The target is a DUF370 domain-containing protein from Thermosipho: MREVVKISNNLFIPRNRIIAILPVSSTVARKLRGMNKVGGKIVNMTFGGESKTILIMDSGHVFVLSKTLEEVDEALWS

The starting antibody Fv, numbered sequentially along each chain, is: VH: QVQLVQSGAEVKKPGASVKVSCKAFGYTSTRYIIHWVRQAPGQGLEWVGWILPGDGDTRYAQKFQGRVTMTRDTSISTAYMELSRLRSDDTAVYYCARGPGRSGVLIVSWGQGTMVTVSS VL: DIQMTQSPSSVSASVGDRVTIACQASQYVLFLVNWYQQRPGKAPQLLIYAAASLQSGVPSRFSGSGSGTDFTLTINSLQPEDFATYYCQQFYFFPWTFGGGTKLEIK

The structures, and the effect of every change, are predicted rather than measured.

Problem: Do heavy-chain Arg102→Lys and light-chain Tyr49→Leu and Ser53→Ile make this a weaker binder?

Solution: No, a stronger one is predicted, and it becomes the working design. Heavy-chain 102 gives up a salt bridge to target Glu74 but now lies against Trp77 as well as Asp73. Light-chain 53 trades a hydrogen bond to target Ser25 for contact with Thr27, while light-chain 49 keeps target Leu22. Added nonpolar contact may outweigh the lost polar links.

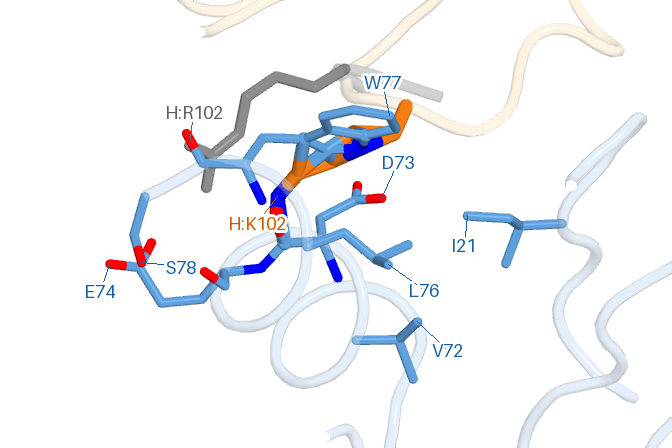
Heavy-chain Arg102→Lys, old side chain gray and new orange, with target Asp73, Glu74 and Trp77 in blue. Throughout, dashed lines are the polar contacts of just the one model drawn; the text goes by what most predictions agree on, which may be fewer bonds.

Problem: Are heavy-chain Gly54→Lys, Lys102→Tyr and Ser103→Ala, with light-chain Phe94→Leu, affinity-enhancing, affinity-reducing or affinity-neutral?

Solution: Affinity-enhancing, by prediction, so we keep all four. Heavy-chain Lys54 reaches target Trp77 and the Ser78 backbone, where glycine made no lasting contact. Heavy-chain Tyr102 spreads across target Leu69, Glu70 and Asp73, and heavy-chain Ala103 settles against target Ile21, a plausible partner for a methyl group. Light-chain 94 stays on target Ile19. No change can be credited alone.

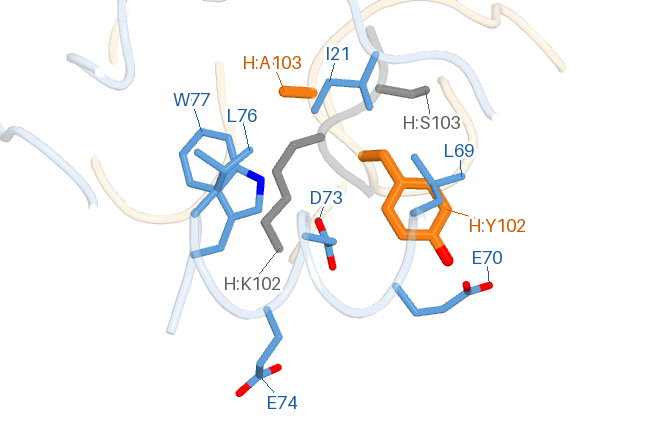
Heavy-chain Lys102→Tyr and Ser103→Ala with target Ile21, Leu69, Glu70 and Asp73.

Problem: Would heavy-chain Tyr32→Ser with light-chain Leu49→Tyr make a stronger or a weaker candidate?

Solution: Neither; predicted binding seems equivalent, and the working design stands. Heavy-chain 32 has no stable hold on the target either way, and light-chain 49 meets target Leu22 with leucine or tyrosine, suggesting that either serves.

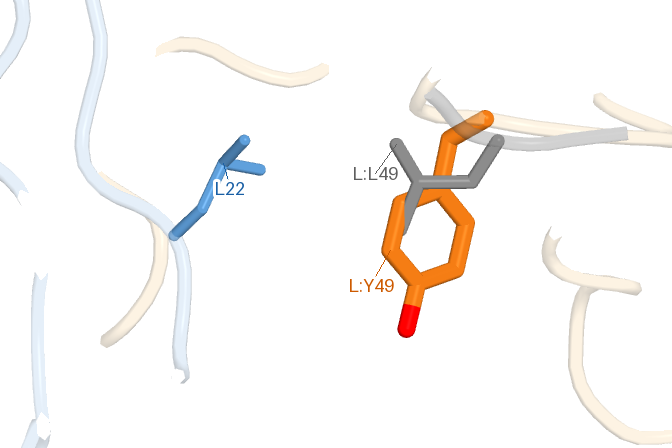
Light-chain Leu49→Tyr with target Leu22.

Problem: Relative to the working design, do heavy-chain Arg31→Val and Tyr102→Leu with light-chain Phe31→Glu and Phe93→Thr give a tighter or a looser binder?

Solution: Far looser, as modelled, with no reliable placement on the target. We can reason only from the old contacts. Heavy-chain Arg31 forms salt bridges with target Asp73 and Glu74, while light-chain Phe31 sits among target Val28, Lys31 and Met35, a largely greasy patch that probably suits a carboxylate poorly.

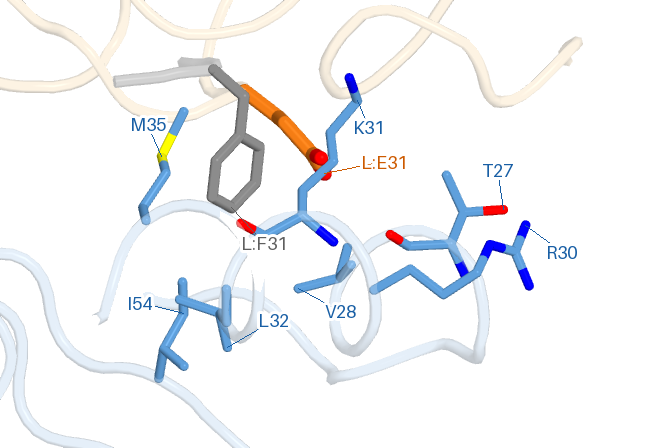
Light-chain Phe31→Glu, laid onto the earlier pose, with target Val28, Lys31 and Met35.

Problem: Would we regret ordering heavy-chain Leu52→Tyr and Tyr102→Lys with light-chain Phe91→Met and Leu94→Phe?

Solution: Probably; predicted binding gets much worse. Heavy-chain Lys102 gains a salt bridge to target Glu74 but leaves Leu69 and Glu70, and light-chain Met91 keeps target Leu22 but loses Ala20. Heavy-chain Arg59 also ends up near target Arg17, a like charge. The new salt bridge apparently cannot repay these costs.

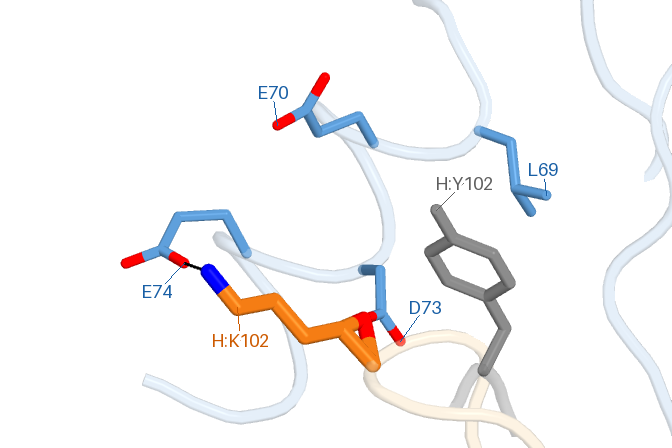
Heavy-chain Tyr102→Lys with target Leu69, Glu70, Asp73 and Glu74.

Problem: Which tag fits heavy-chain Trp50→Ile and Pro53→Phe with light-chain Phe31→Asp: better, worse or tie?

Solution: Worse, says the prediction. Heavy-chain 50 and 53 let go of target Ile19 and Trp77, respectively. Light-chain Asp31 only grazes the target helix that phenylalanine covered, again suggesting that an acid is a poor substitute for this ring.

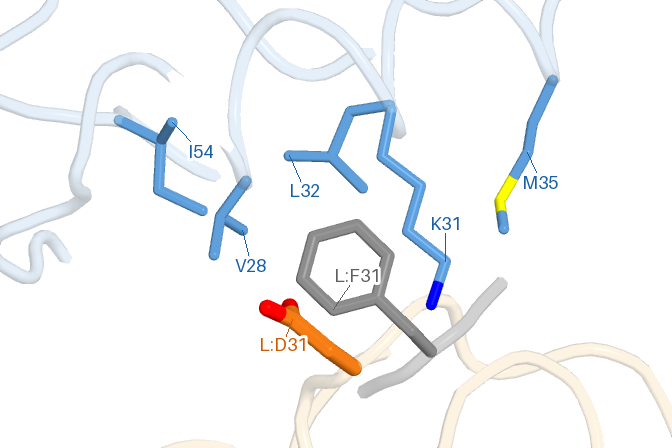
Light-chain Phe31→Asp with target Val28, Lys31, Leu32 and Met35.

Problem: Do heavy-chain Arg31→Gly and light-chain Leu49→Phe and Phe93→Ile weaken binding?

Solution: Yes, it is predicted to be much weaker. Without a side chain, heavy-chain 31 loses its salt bridges to target Asp73 and Glu74 and most of its contact with Trp77. Heavy-chain Pro53 leaves that tryptophan too, and light-chain 93 draws back from target Gly60. These losses look likelier causes than light-chain Phe49, which keeps target Leu22.

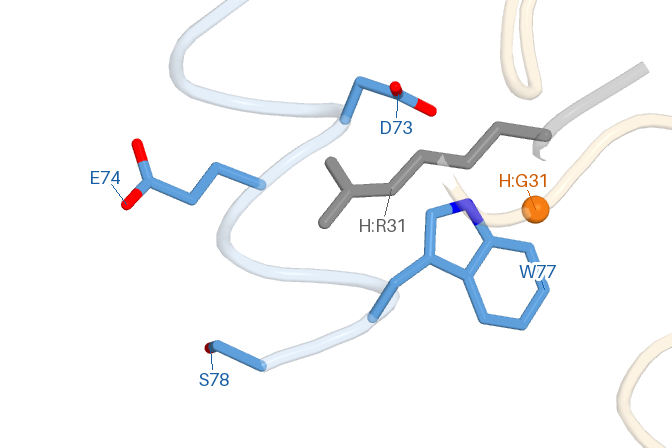
Heavy-chain Arg31→Gly with target Asp73, Glu74 and Trp77.

Problem: Is heavy-chain Arg59→Glu with light-chain Phe93→Glu and Leu94→Ile affinity-enhancing, affinity-reducing or affinity-neutral?

Solution: Sharply affinity-reducing, as computed, and no trustworthy complex emerges. In the working design, heavy-chain Arg59 pairs with target Asp58 and hydrogen-bonds to the Asn16 backbone. Reversing its charge could turn attraction into repulsion, though losing the light-chain Phe93 ring against target Gly60 may also matter.

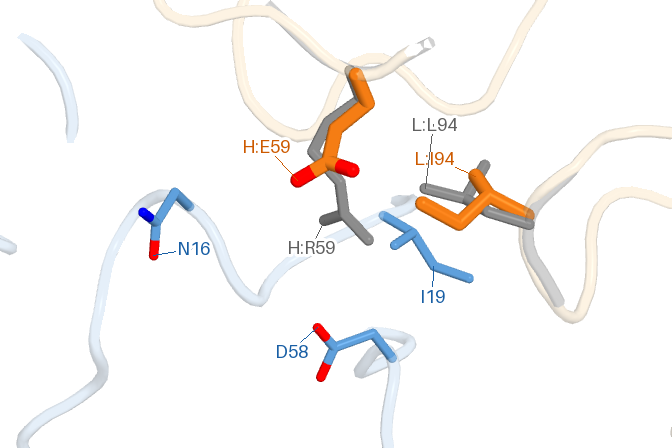
Heavy-chain Arg59→Glu and light-chain Leu94→Ile, laid onto the earlier pose, with target Asn16, Ile19 and Asp58.

Problem: Would heavy-chain Trp50→Met with light-chain Leu49→Val and Ala50→Glu be a stronger or a weaker candidate?

Solution: Weaker, it seems from the prediction. Heavy-chain Met50 only brushes target Ile19, and light-chain Val49 loses target Leu22, so both may be too small for their partners. Light-chain Glu50 brings a charge near nonpolar target Leu22, Pro23 and Val28, with no salt bridge to the target in return.

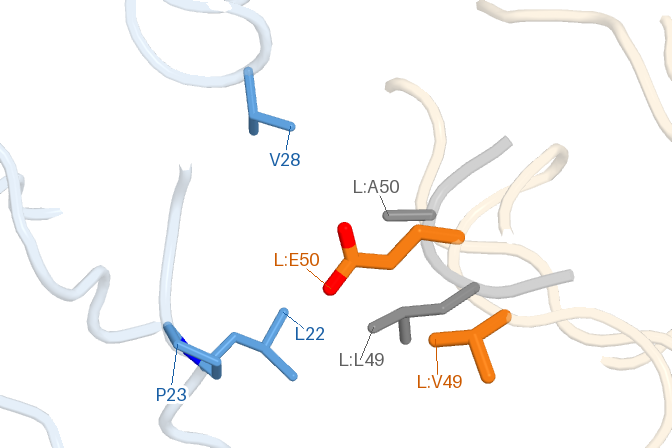
Light-chain Ala50→Glu and Leu49→Val with target Leu22, Pro23 and Val28.

Problem: Compared with the working design, is binding tighter or looser with heavy-chain Leu52→Trp and light-chain Tyr92→Thr?

Solution: It is expected to be far looser. Light-chain Tyr92 lies on target Ile56 and Gly60 and hydrogen-bonds to the latter's backbone; the shorter threonine hardly reaches them. Heavy-chain Trp52 adds contact with target Arg15, but its neighbour Pro53 comes off target Trp77. Either change could be responsible.

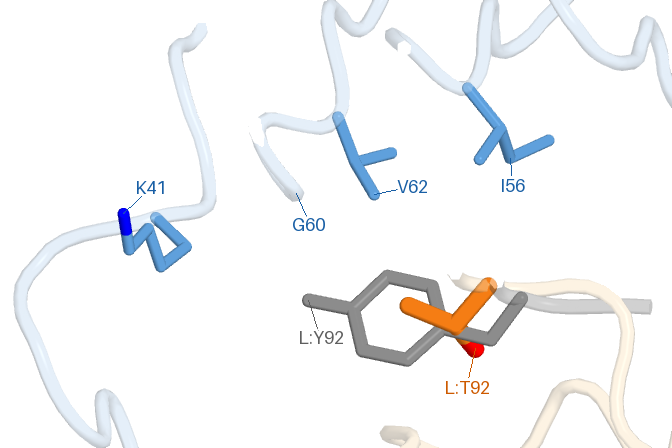
Light-chain Tyr92→Thr with target Ile56 and Gly60.

Problem: Are heavy-chain Pro53→Ser and Arg59→Trp with light-chain Leu49→Phe and Phe91→Leu an order we would regret?

Solution: Probably; computed binding falls steeply, and the antibody's position becomes uncertain. Tryptophan cannot replace the salt bridge from heavy-chain Arg59 to target Asp58, and leucine may cover target Ala20 and Leu22 less well than light-chain Phe91. Both ideas rest on the old contacts alone.

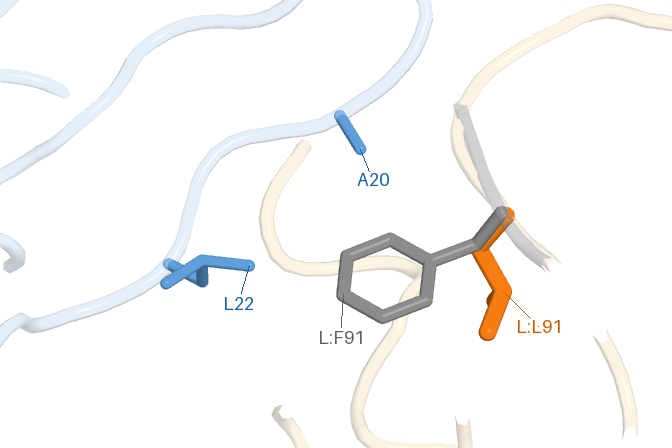
Light-chain Phe91→Leu with target Ala20 and Leu22.

Problem: Better, worse or tie for heavy-chain Arg31→Gln with light-chain Tyr92→Leu and Trp96→Tyr?

Solution: A predicted tie, so the working design stays. Heavy-chain Gln31 gives up the salt bridges but keeps target Trp77, suggesting that the charge is dispensable. Light-chain Leu92 loses tyrosine's hydrogen bond and close fit, and light-chain 96 loses a faint touch on target Ile19. New contacts from heavy-chain Ala103, Val105 and Leu106 along target Ile18 to Ala20 may compensate.

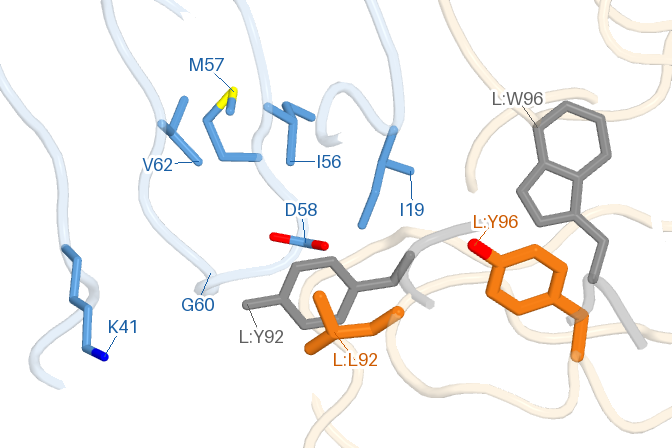
Light-chain Tyr92→Leu and Trp96→Tyr with target Ile19, Ile56 and Gly60.

Problem: Does heavy-chain Lys54→Tyr with light-chain Ala52→Gly and Ile53→Ser make a weaker binder?

Solution: No, predicted binding is about unchanged, and we carry none of them forward. Heavy-chain Tyr54 holds target Trp77 but drops the hydrogen bond to Ser78, and the smaller light-chain residues leave target Thr27. A new hydrogen bond from heavy-chain Asp57 to target Asn16 may help offset this.

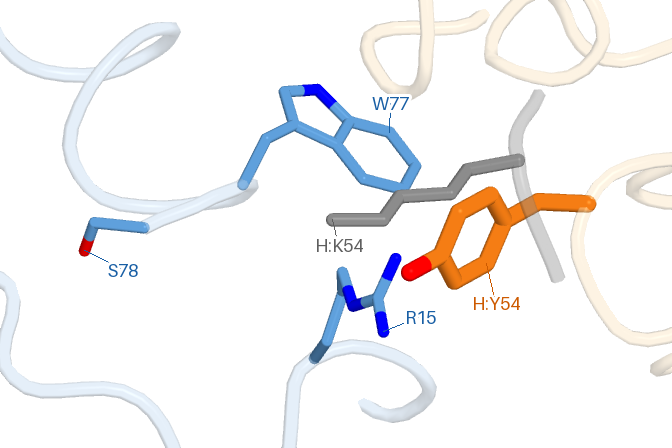
Heavy-chain Lys54→Tyr with target Arg15, Trp77 and Ser78.

Problem: Are heavy-chain Pro53→Asp and light-chain Tyr28→Thr affinity-enhancing, affinity-reducing or affinity-neutral?

Solution: Affinity-enhancing, as modelled, and this becomes the working design. Their own contacts do not explain it: heavy-chain Asp53 retreats from target Trp77, and light-chain 28 loses a faint touch on target Met35. The benefit may be indirect, since heavy-chain Tyr102 now meets target Ile18 and Ile21, pairing backbone to backbone with the latter.

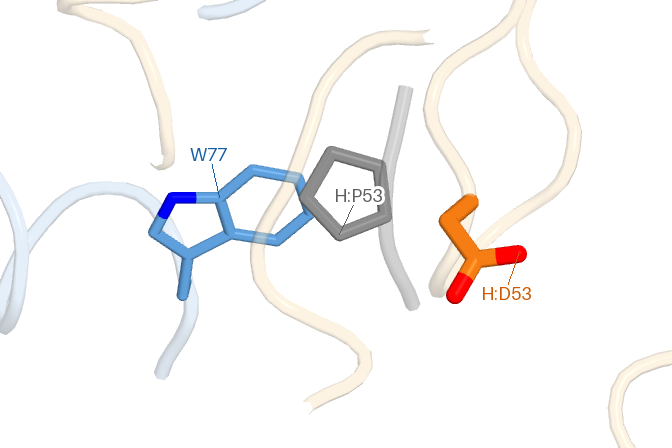
Heavy-chain Pro53→Asp with target Trp77.

Problem: Do heavy-chain Leu52→Asp and Asp55→Gly with light-chain Leu32→His tighten or loosen the working design's hold?

Solution: They are predicted to loosen it greatly, leaving no dependable pose. The design removes the salt bridge from heavy-chain Asp55 to target Arg15 and puts polar groups where leucines met target Trp77 and Ile56. Burying polar groups against such hydrophobic partners is probably costly.

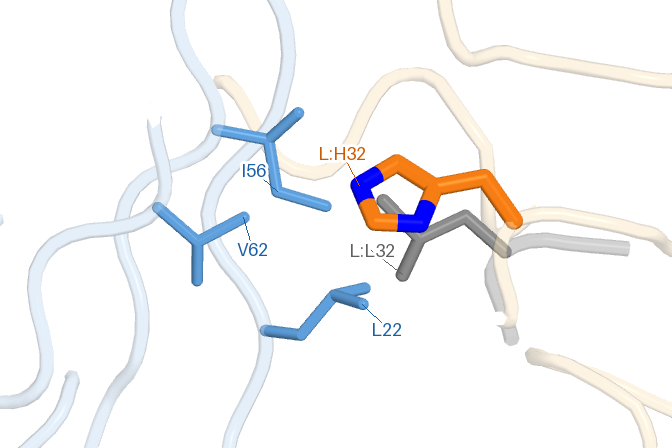
Light-chain Leu32→His with target Leu22, Ile56 and Val62.

Problem: Would light-chain Phe31→Trp, Leu32→Met and Ala52→Trp give a stronger or a weaker candidate?

Solution: Much weaker, the prediction suggests. All three touch the target: the binder's Trp31 keeps target Val28, Leu32 and Ile54, its Met32 adds target Ile54, and its Trp52 reaches target Val28 and Lys31. Yet light-chain Gly66 loses its backbone hydrogen bond to target Lys31, and light-chain Ile53 leaves target Thr27. The extra bulk may disturb the fit against this helix.

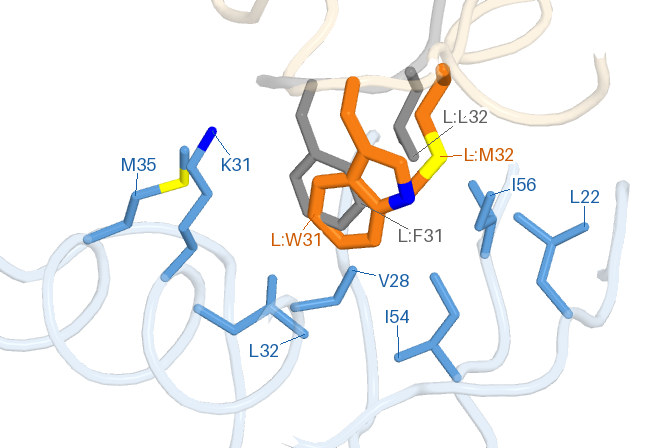
Light-chain Phe31→Trp and Leu32→Met with target Val28, Lys31, Ile54 and Ile56.

Problem: Would we regret ordering heavy-chain Leu52→Ala and Lys54→Tyr with light-chain Trp96→Tyr?

Solution: No, predicted binding improves, and we adopt all three. The pose shifts: heavy-chain 52 releases target Trp77, light-chain 96 releases target Ile19, and heavy-chain Tyr54 spans target Arg15, Asn16 and Trp77. Heavy-chain Tyr54, Asp55 and Asp57 all hydrogen-bond to target Asn16, whose amide can both donate and accept. Each new tyrosine has appeared in a tie, so the gain may depend on the smaller heavy-chain Ala52 or the altered surroundings.

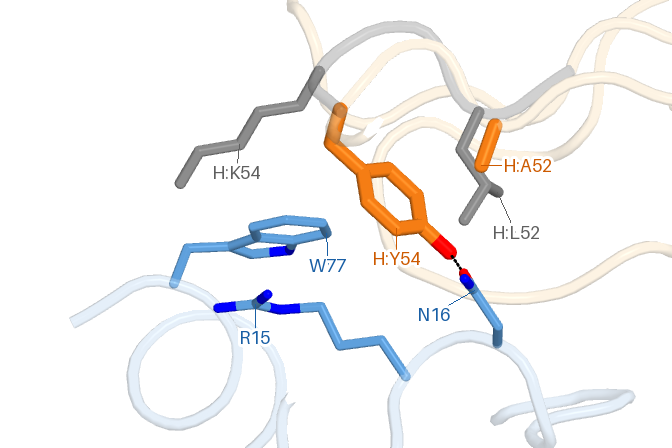
Heavy-chain Lys54→Tyr and Leu52→Ala, the old binder laid onto the new pose, with target Arg15, Asn16 and Trp77.

Problem: How should we tag heavy-chain Tyr102→Lys and Gly104→Val: better, worse or tie?

Solution: Worse, by prediction. Heavy-chain Tyr102 rests on target Ile21, Leu69 and Asp73 and hydrogen-bonds to the Ile21 backbone, whereas lysine finds no lasting partner. Heavy-chain Val104 merely skims target Ile21. This partly hydrophobic site seems to prefer the ring, though losing glycine's flexibility may contribute.

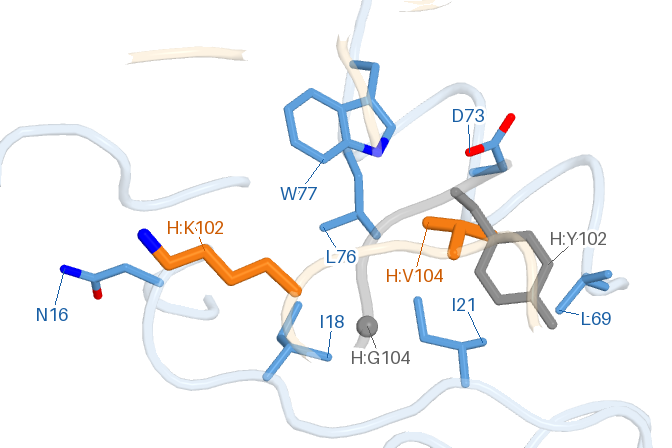
Heavy-chain Tyr102→Lys and Gly104→Val, the old binder laid onto the new pose, with target Ile21, Leu69 and Asp73.

The best design is therefore the working design, predicted to bind far better than the start. It carries heavy-chain Ala52, Asp53, Tyr54, Tyr102 and Ala103 with light-chain Thr28, Leu49, Ile53, Leu94 and Tyr96: VH: QVQLVQSGAEVKKPGASVKVSCKAFGYTSTRYIIHWVRQAPGQGLEWVGWIADYDGDTRYAQKFQGRVTMTRDTSISTAYMELSRLRSDDTAVYYCARGPGYAGVLIVSWGQGTMVTVSS VL: DIQMTQSPSSVSASVGDRVTIACQASQTVLFLVNWYQQRPGKAPQLLILAAAILQSGVPSRFSGSGSGTDFTLTINSLQPEDFATYYCQQFYFLPYTFGGGTKLEIK

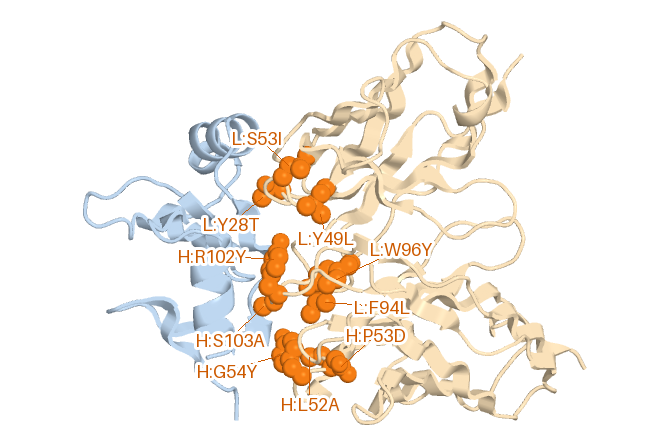
The final complex, target pale blue and binder pale orange, with side chains that differ from the start as orange spheres.

What, then, does this target want? In the heavy chain, the predictions favor tyrosine at 102 against target Ile21, Leu69 and Asp73, followed by nonpolar Ala103, Val105 and Leu106 along target Ile18 to Ala20. They favor heavy-chain Tyr54 beside a small residue at 52, hydrogen-bonding partners at 55 and 57 for target Asn16, and a side chain at 31 long enough to reach target Trp77. In the light chain, they favor hydrophobic Leu30, Phe31 and Leu32 over the target surface around Met35 and Ile56, with a sizeable residue at 92 near target Ile19 and Gly60.

They disfavor acids at light-chain 31, added bulk around that position, a return to lysine at heavy-chain 102, and glutamate or tryptophan at heavy-chain 59. Because the changes come in groups, each preference remains an inference about a residue in its setting.